User: A glutamate in an acidic loop of the target, a bacterial BrnT family toxin, nestles against the heavy chain of an antibody Fv.

The target sequence is: MHYIHTIDGVKPTFDPKKNAINLRRHKVSLTEGDGVLNDPLALTIEDDTAEGEQRFISIGMNSFGRLMVVVYTHRGENLRFISVRHAEPKERRAYEKGI

The starting Fv is: VH: QVQLQESGPGLVAPSQSLSITCTVSGFSLTDKNVNWVRQPPGKGLEWLGMIWRKGSTNYNSALKSRLSISKDNSKSQVFLKMNSLHTDDTARYYCARQGNLRMDYWGQGTTVTVSS VL: DIVLTQSPASLSASVGETVTITCRASGNIQKHLAWYQQKQGKSPQLLVYYASKLADGVPSRFSGSGSGTQYSLKINSLQPDDFGSYYCQHVSNEKTFGGGTKLEIK

Predicted starting complex, target first:
Amino acid sequence: MHYIHTIDGVKPTFDPKKNAINLRRHKVSLTEGDGVLNDPLALTIEDDTAEGEQRFISIGMNSFGRLMVVVYTHRGENLRFISVRHAEPKERRAYEKGI
Amino acid sequence: QVQLQESGPGLVAPSQSLSITCTVSGFSLTDKNVNWVRQPPGKGLEWLGMIWRKGSTNYNSALKSRLSISKDNSKSQVFLKMNSLHTDDTARYYCARQGNLRMDYWGQGTTVTVSS
Amino acid sequence: DIVLTQSPASLSASVGETVTITCRASGNIQKHLAWYQQKQGKSPQLLVYYASKLADGVPSRFSGSGSGTQYSLKINSLQPDDFGSYYCQHVSNEKTFGGGTKLEIK
Repeated sequence: MHYIHTIDGVKPTFDPKKNAINLRRHKVSLTEGDGVLNDPLALTIEDDTAEGEQRFISIGMNSFGRLMVVVYTHRGENLRFISVRHAEPKERRAYEKGI
Repeated sequence: QVQLQESGPGLVAPSQSLSITCTVSGFSLTDKNVNWVRQPPGKGLEWLGMIWRKGSTNYNSALKSRLSISKDNSKSQVFLKMNSLHTDDTARYYCARQGNLRMDYWGQGTTVTVSS
Repeated sequence: DIVLTQSPASLSASVGETVTITCRASGNIQKHLAWYQQKQGKSPQLLVYYASKLADGVPSRFSGSGSGTQYSLKINSLQPDDFGSYYCQHVSNEKTFGGGTKLEIK
């Protein structure tokens, strides 16, 4: 099973190899992105550095109330998390302004 | 100001290839992705594919075997090629710039008729 | 892959009325949806992106809403210039369009 049901009907999945890389680089699990896409105040843009695969970047509150930045893609009807990290001060300011 | 302009052959015979050029101005092809979209007469919009600013391509999976998109950044031109034409490939063909979560600027389109 | 189903396929309304056009996705598209207006013989023009954000220059009588699989475009106080076709689009790897809605003003 590549996805789990959520309020919006689809819960993101992740690649274990990508999770290991994310843990090494950012010291957080990809699972800490849970809830970010359900934040009604989340800010979303296209990832302009991606090539050949449409990726998105969302800044939002996770299920534990921490502000995270999530990089993800659509795979058919599934979402796949690529990267999760804590928001930096500039990103937090953007989120708080709602821009 | 951002502009896109399509130029194509007008009339093409079945089984031949279609080549359309999209000439852009007001932005660089190294900064923005560009989409191709078509619209058969009286019908809806169909996405054909996209070329990324660094040159990768994505295609509509139903048409992928017949499509090729390329570009020349220095000439500000994007190219669409479609092989093995059928009469149902008759349509107005558009190029459109990819903006953040939308296609923000569209060309006027060029009509291609596939007929004997 | 995601299929977008627009409804209604066509509708007629009078100047000054409010209309709503819907777009249903076959799976959750996370508000990655845009709306376009196409007047007869013209290119499509962007109205709304990210489900609810108005493009520059679009009158505030247009509004988009929705999440998950259900999305809507609402037009308050219809003007004569609003007639034409409307398309929703899933903005993802395959940038699928809905089938369109033709709006005729009486």

How do swaps in the antibody change the way they fit?

Model: Every structure and binding effect here is a prediction, not a measurement. That glutamate is Glu51, and the site extends across neighbouring strands to Leu37 on a helix. Antibody residues carry H: or L: for the heavy or light chain, target residues have no prefix, and numbering is sequential along each chain. Each round is compared with the parent sequence, the best design so far.

User: What does H:asparagine 33 to arginine do, in CDR-H1?

Model: It is predicted to strengthen binding. The asparagine has no lasting contact, whereas the longer, positive arginine forms salt bridges with Glu46 and Asp48. That probably outweighs the loss of H:Gln98's hydrogen bond to Glu46. The swap enters the parent sequence.

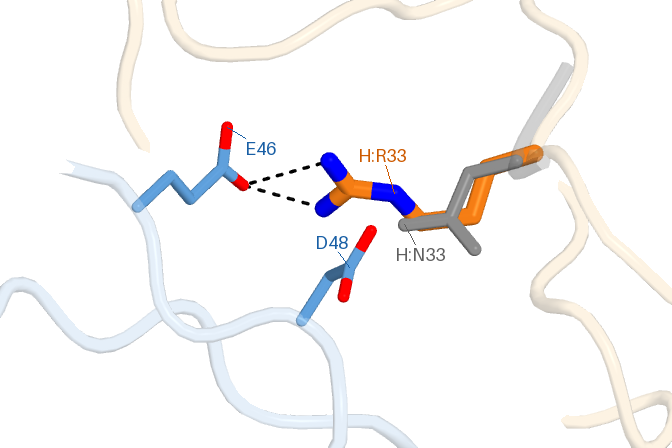
H:asparagine 33 to arginine is shown near Glu46 and Asp48, with the old side chain gray, the new one orange and target residues blue. Dashes in these pictures mark polar contacts in a single prediction; some don't hold up in repeat predictions, and the text doesn't count them.

User: And L:serine 92 to arginine, in CDR-L3?

Model: Predicted binding is about the same, so serine stays. It only grazes Gln54, Phe56 and His74. Arginine rests against His74 but finds no salt bridge, and CDR-L1 loses contacts with Val10, Leu79 and Tyr72.

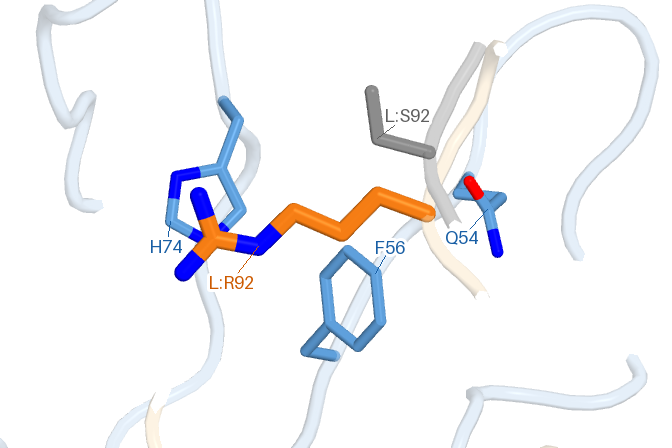
L:serine 92 to arginine is shown with Gln54, Phe56 and His74.

User: What about H:tryptophan 52 to tyrosine, in CDR-H2?

Model: This design is predicted to bind better and becomes the parent sequence. Tryptophan lies along Asp48 and the loop from Ala50 to Gln54. Tyrosine still covers Ala50 through Glu53 and adds hydrogen bonds to the backbone of Glu53 and Gln54. H:Arg33 loses its salt bridge to Asp48, but H:Arg53 gains a backbone hydrogen bond to Glu51. A smaller ring with a hydroxyl seems to suit this loop.

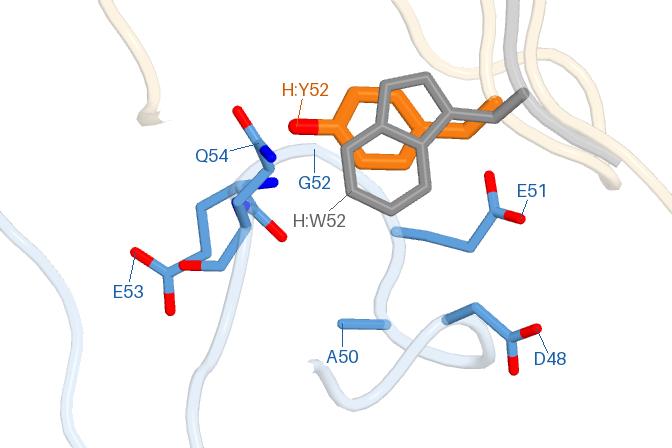
H:tryptophan 52 to tyrosine is shown with Asp48 and Ala50 through Gln54.

User: Suppose H:arginine 53 to glutamate comes with L:lysine 95 to valine.

Model: The pair is far less likely to bind, by the model, and is dropped. In the parent sequence, H:Arg53 forms a salt bridge with Asp48 and L:Lys95 hydrogen-bonds to Gln54. The variant has no reliable placement on the target. Glutamate could repel the acidic loop, and valine's side chain cannot hydrogen-bond, but their effects cannot be separated.

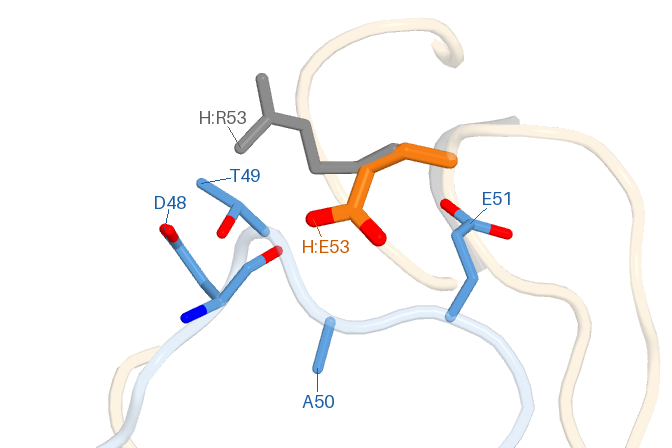
H:arginine 53 to glutamate is laid onto the earlier design's pose, beside Asp48 through Glu51.

User: How does H:glycine 99 to asparagine fare, in CDR-H3?

Model: It is predicted to weaken binding, so glycine remains. Glycine just brushes Glu46, while asparagine finds no steady partner, and nearby H:Leu101 loses its backbone hydrogen bond to Glu46. A side chain here may disturb a loop shape that glycine allows.

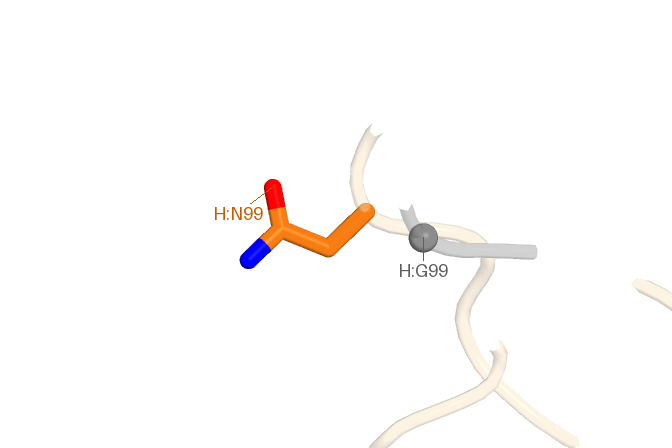
H:glycine 99 to asparagine is shown with no target residue near enough to draw.

User: What happens with H:tyrosine 52 to serine?

Model: The design is predicted to bind far worse, and tyrosine is kept. Serine hydrogen-bonds to Glu51 but replaces none of the ring's packing. H:Arg53, H:Lys54 and H:Ser56 also lose their backbone hydrogen bonds to Glu51, suggesting that the ring holds the two loops in register.

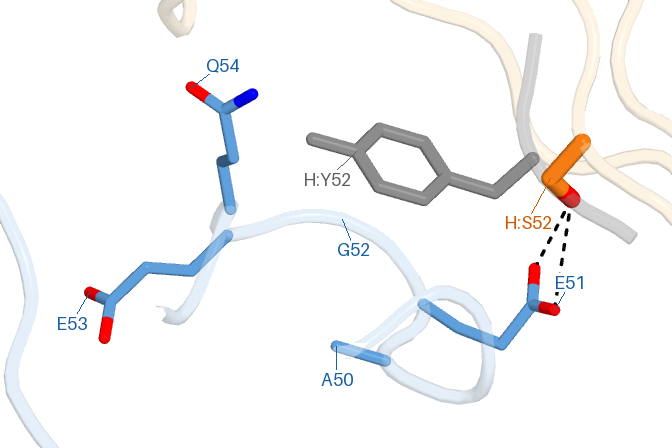
H:tyrosine 52 to serine is shown with Ala50 through Gln54.

User: And H:arginine 53 to histidine together with L:asparagine 28 to tryptophan?

Model: Together they are predicted to weaken binding, and neither is retained. Histidine still hydrogen-bonds to the backbone of Asp48 but lacks arginine's salt bridge and its bond to Glu51. In CDR-L1, tryptophan reaches Asp8 and Gly9, where asparagine has no stable contact in the parent sequence. The lost charge is a plausible cause, though either swap could be responsible.

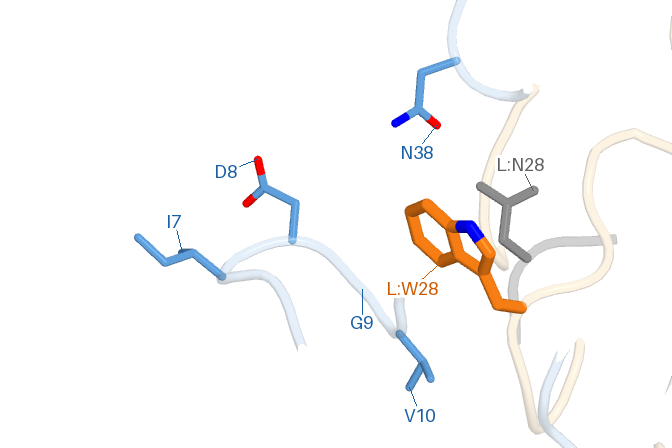
L:asparagine 28 to tryptophan is shown with Ile7 through Val10 and Asn38.

User: What of H:glycine 99 to alanine plus H:leucine 101 to isoleucine?

Model: By the model, this variant is less likely to bind, so the parent sequence stands. Alanine loses glycine's light touch on Glu46. Isoleucine meets Glu46 and Phe56 as leucine does, but without the backbone hydrogen bond to Glu46. That bond also disappears with H:Asn99, which hints at a need for glycine, although isoleucine's branching near the backbone could contribute.

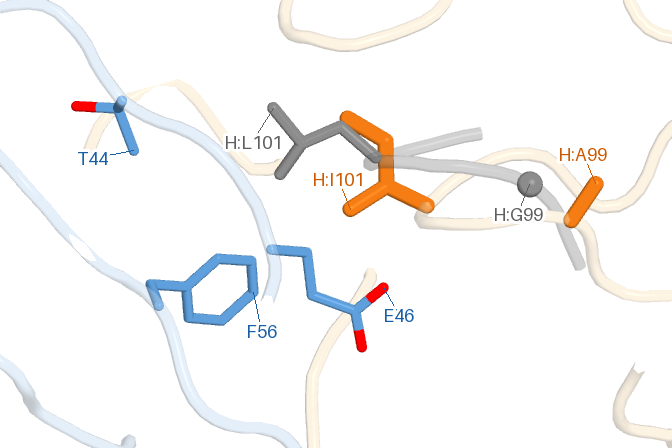
H:leucine 101 to isoleucine and H:glycine 99 to alanine are shown with Thr44, Glu46 and Phe56.

User: What does L:lysine 95 to serine do?

Model: It is predicted to bind worse and is set aside. Serine, probably too short, loses lysine's hydrogen bond to Gln54. H:Met50 also parts from Gln54, and H:Tyr52 loses its bonds to the loop's backbone, so the cost may be partly indirect.

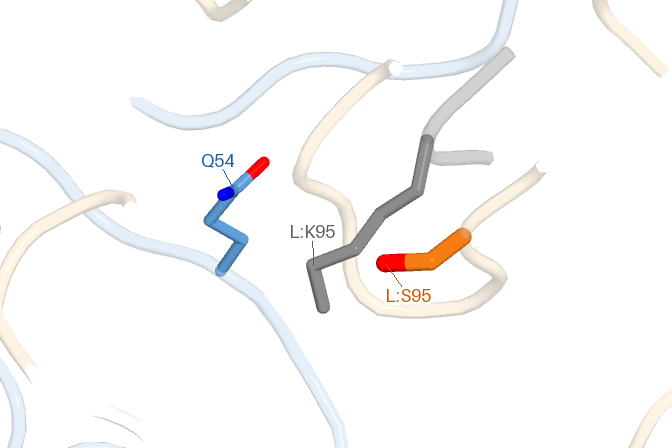
L:lysine 95 to serine is shown with Gln54.

User: And H:tyrosine 52 to glycine?

Model: This swap is predicted to weaken binding greatly and is not kept. The model cannot place the antibody with confidence. Removing the side chain presumably takes away the surface that Ala50 through Glu53 lean on.

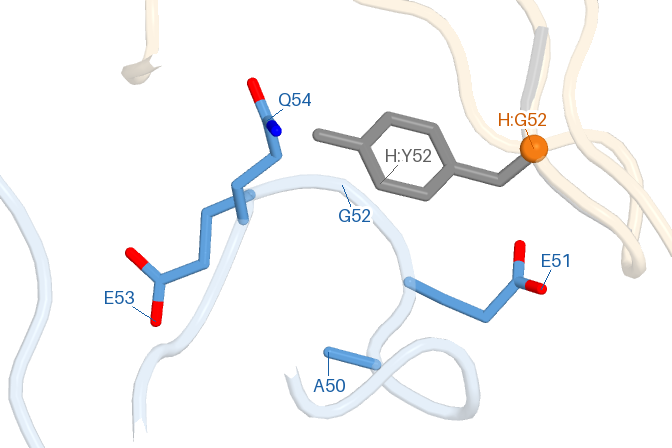
H:tyrosine 52 to glycine is laid onto the earlier design's pose, beside Ala50 through Gln54.

User: How about L:valine 91 to proline?

Model: Binding becomes far less likely, by the model, so valine stays. Its backbone hydrogen-bonds to Gln54, whereas the proline variant yields no trustworthy pose. Proline lacks a backbone NH and restricts the chain's shape, and either feature could disrupt CDR-L3.

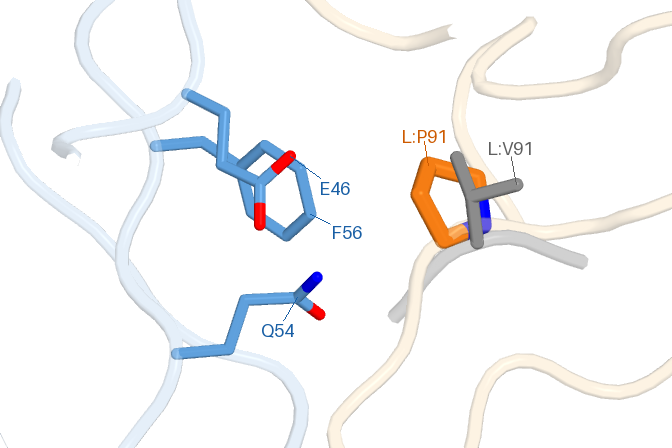
L:valine 91 to proline is shown with Glu46, Gln54 and Phe56.

User: What comes of L:serine 92 to leucine?

Model: Predicted binding is essentially unchanged, as is the parent sequence. Serine now sits against Phe56 and His74, and leucine does the same, while H:Tyr52 and H:Met50 lose some contact with the acidic loop. As with arginine, extra bulk appears to buy nothing.

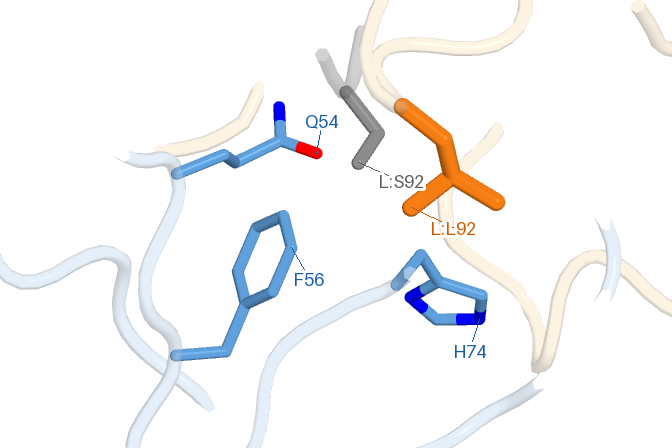
L:serine 92 to leucine is shown with Gln54, Phe56 and His74.

User: And L:glutamine 30 to phenylalanine combined with L:serine 92 to alanine?

Model: The combination is predicted to strengthen binding, and both swaps join the parent sequence. Phenylalanine gives up glutamine's hydrogen bond to His74, keeps Leu37 and Leu79, and adds Val10, a nonpolar patch well suited to a ring. Alanine keeps serine's contacts with Phe56 and His74. Elsewhere, H:Gln98 regains its bond to Glu46 and L:Lys95 loses its bond to Gln54. Better hydrophobic packing is a reasonable explanation, but neither swap is tested alone.

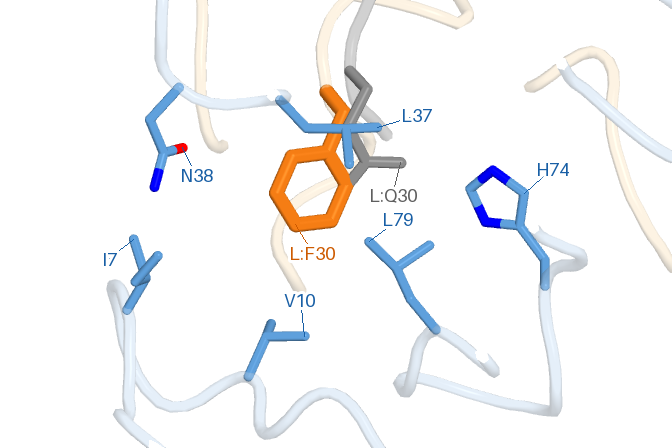
L:glutamine 30 to phenylalanine is shown with Ile7, Val10, Leu37, Asn38, His74 and Leu79.

User: What about H:arginine 53 to lysine?

Model: It is predicted to bind about as well, and arginine is retained. Lysine preserves the salt bridge to Asp48 and the hydrogen bonds to Asp48 and Glu51. Either long, positive side chain seems to serve.

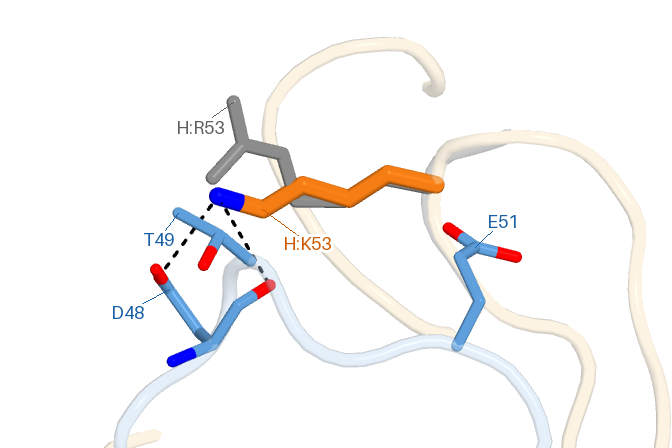
H:arginine 53 to lysine is shown with Asp48, Thr49 and Glu51.

User: How does H:tyrosine 52 to asparagine turn out?

Model: It is predicted to bind much worse and is discarded. Asparagine hydrogen-bonds to the backbone of Ala50, but the ring's packing is gone, and H:Arg53 and H:Lys54 lose their backbone bonds to Glu51. A new salt bridge from L:Lys95 to Glu46 apparently cannot compensate.

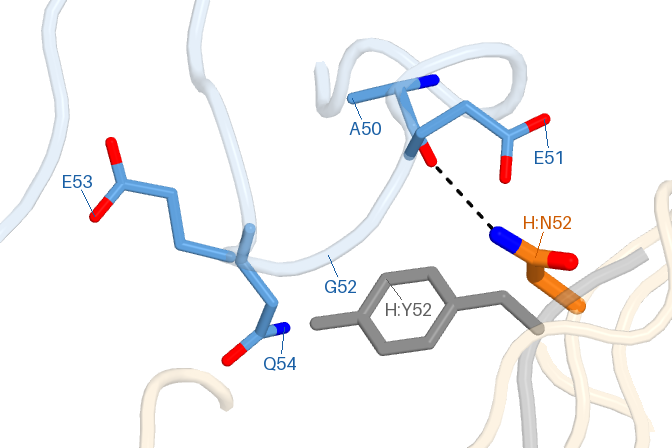
H:tyrosine 52 to asparagine is shown with Ala50 through Gln54.

User: Which design comes out best overall?

Model: The one carrying H:Arg33, H:Tyr52, L:Phe30 and L:Ala92. It is predicted to bind far better than the start, with moderate confidence in the modelled interface.

Its sequence is: VH: QVQLQESGPGLVAPSQSLSITCTVSGFSLTDKRVNWVRQPPGKGLEWLGMIYRKGSTNYNSALKSRLSISKDNSKSQVFLKMNSLHTDDTARYYCARQGNLRMDYWGQGTTVTVSS VL: DIVLTQSPASLSASVGETVTITCRASGNIFKHLAWYQQKQGKSPQLLVYYASKLADGVPSRFSGSGSGTQYSLKINSLQPDDFGSYYCQHVANEKTFGGGTKLEIK

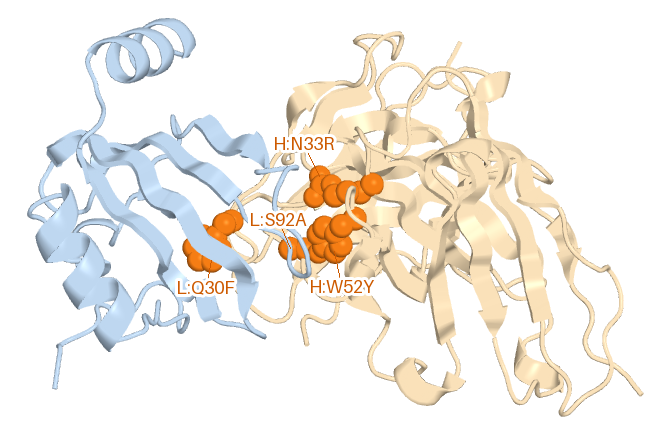
The whole final complex is shown with the target pale blue, the antibody pale orange and side chains that differ from the start as orange spheres.

User: What does this target want from a binder?

Model: The predictions favor an aromatic ring along Ala50 through Glu53, with H:Tyr52 ahead of tryptophan and far ahead of serine, asparagine or glycine. They favor positive charge facing the acids: H:Arg33 at Glu46, and arginine or lysine at H:53 beside Asp48. The nonpolar patch of Val10, Leu37 and Leu79 appears to welcome L:Phe30, though that swap is seen only alongside L:Ala92. Position L:92 tolerates varied side chains, with no predicted gain from bulk.

Backbone hydrogen bonds also carry the modelled interface, from CDR-H2 to Glu51, H:Leu101 to Glu46 and L:Val91 to Gln54. The predictions favor keeping H:Gly99 and H:Leu101, and avoiding proline at L:91, serine at L:95 and, more tentatively, loss of the positive charge at H:53.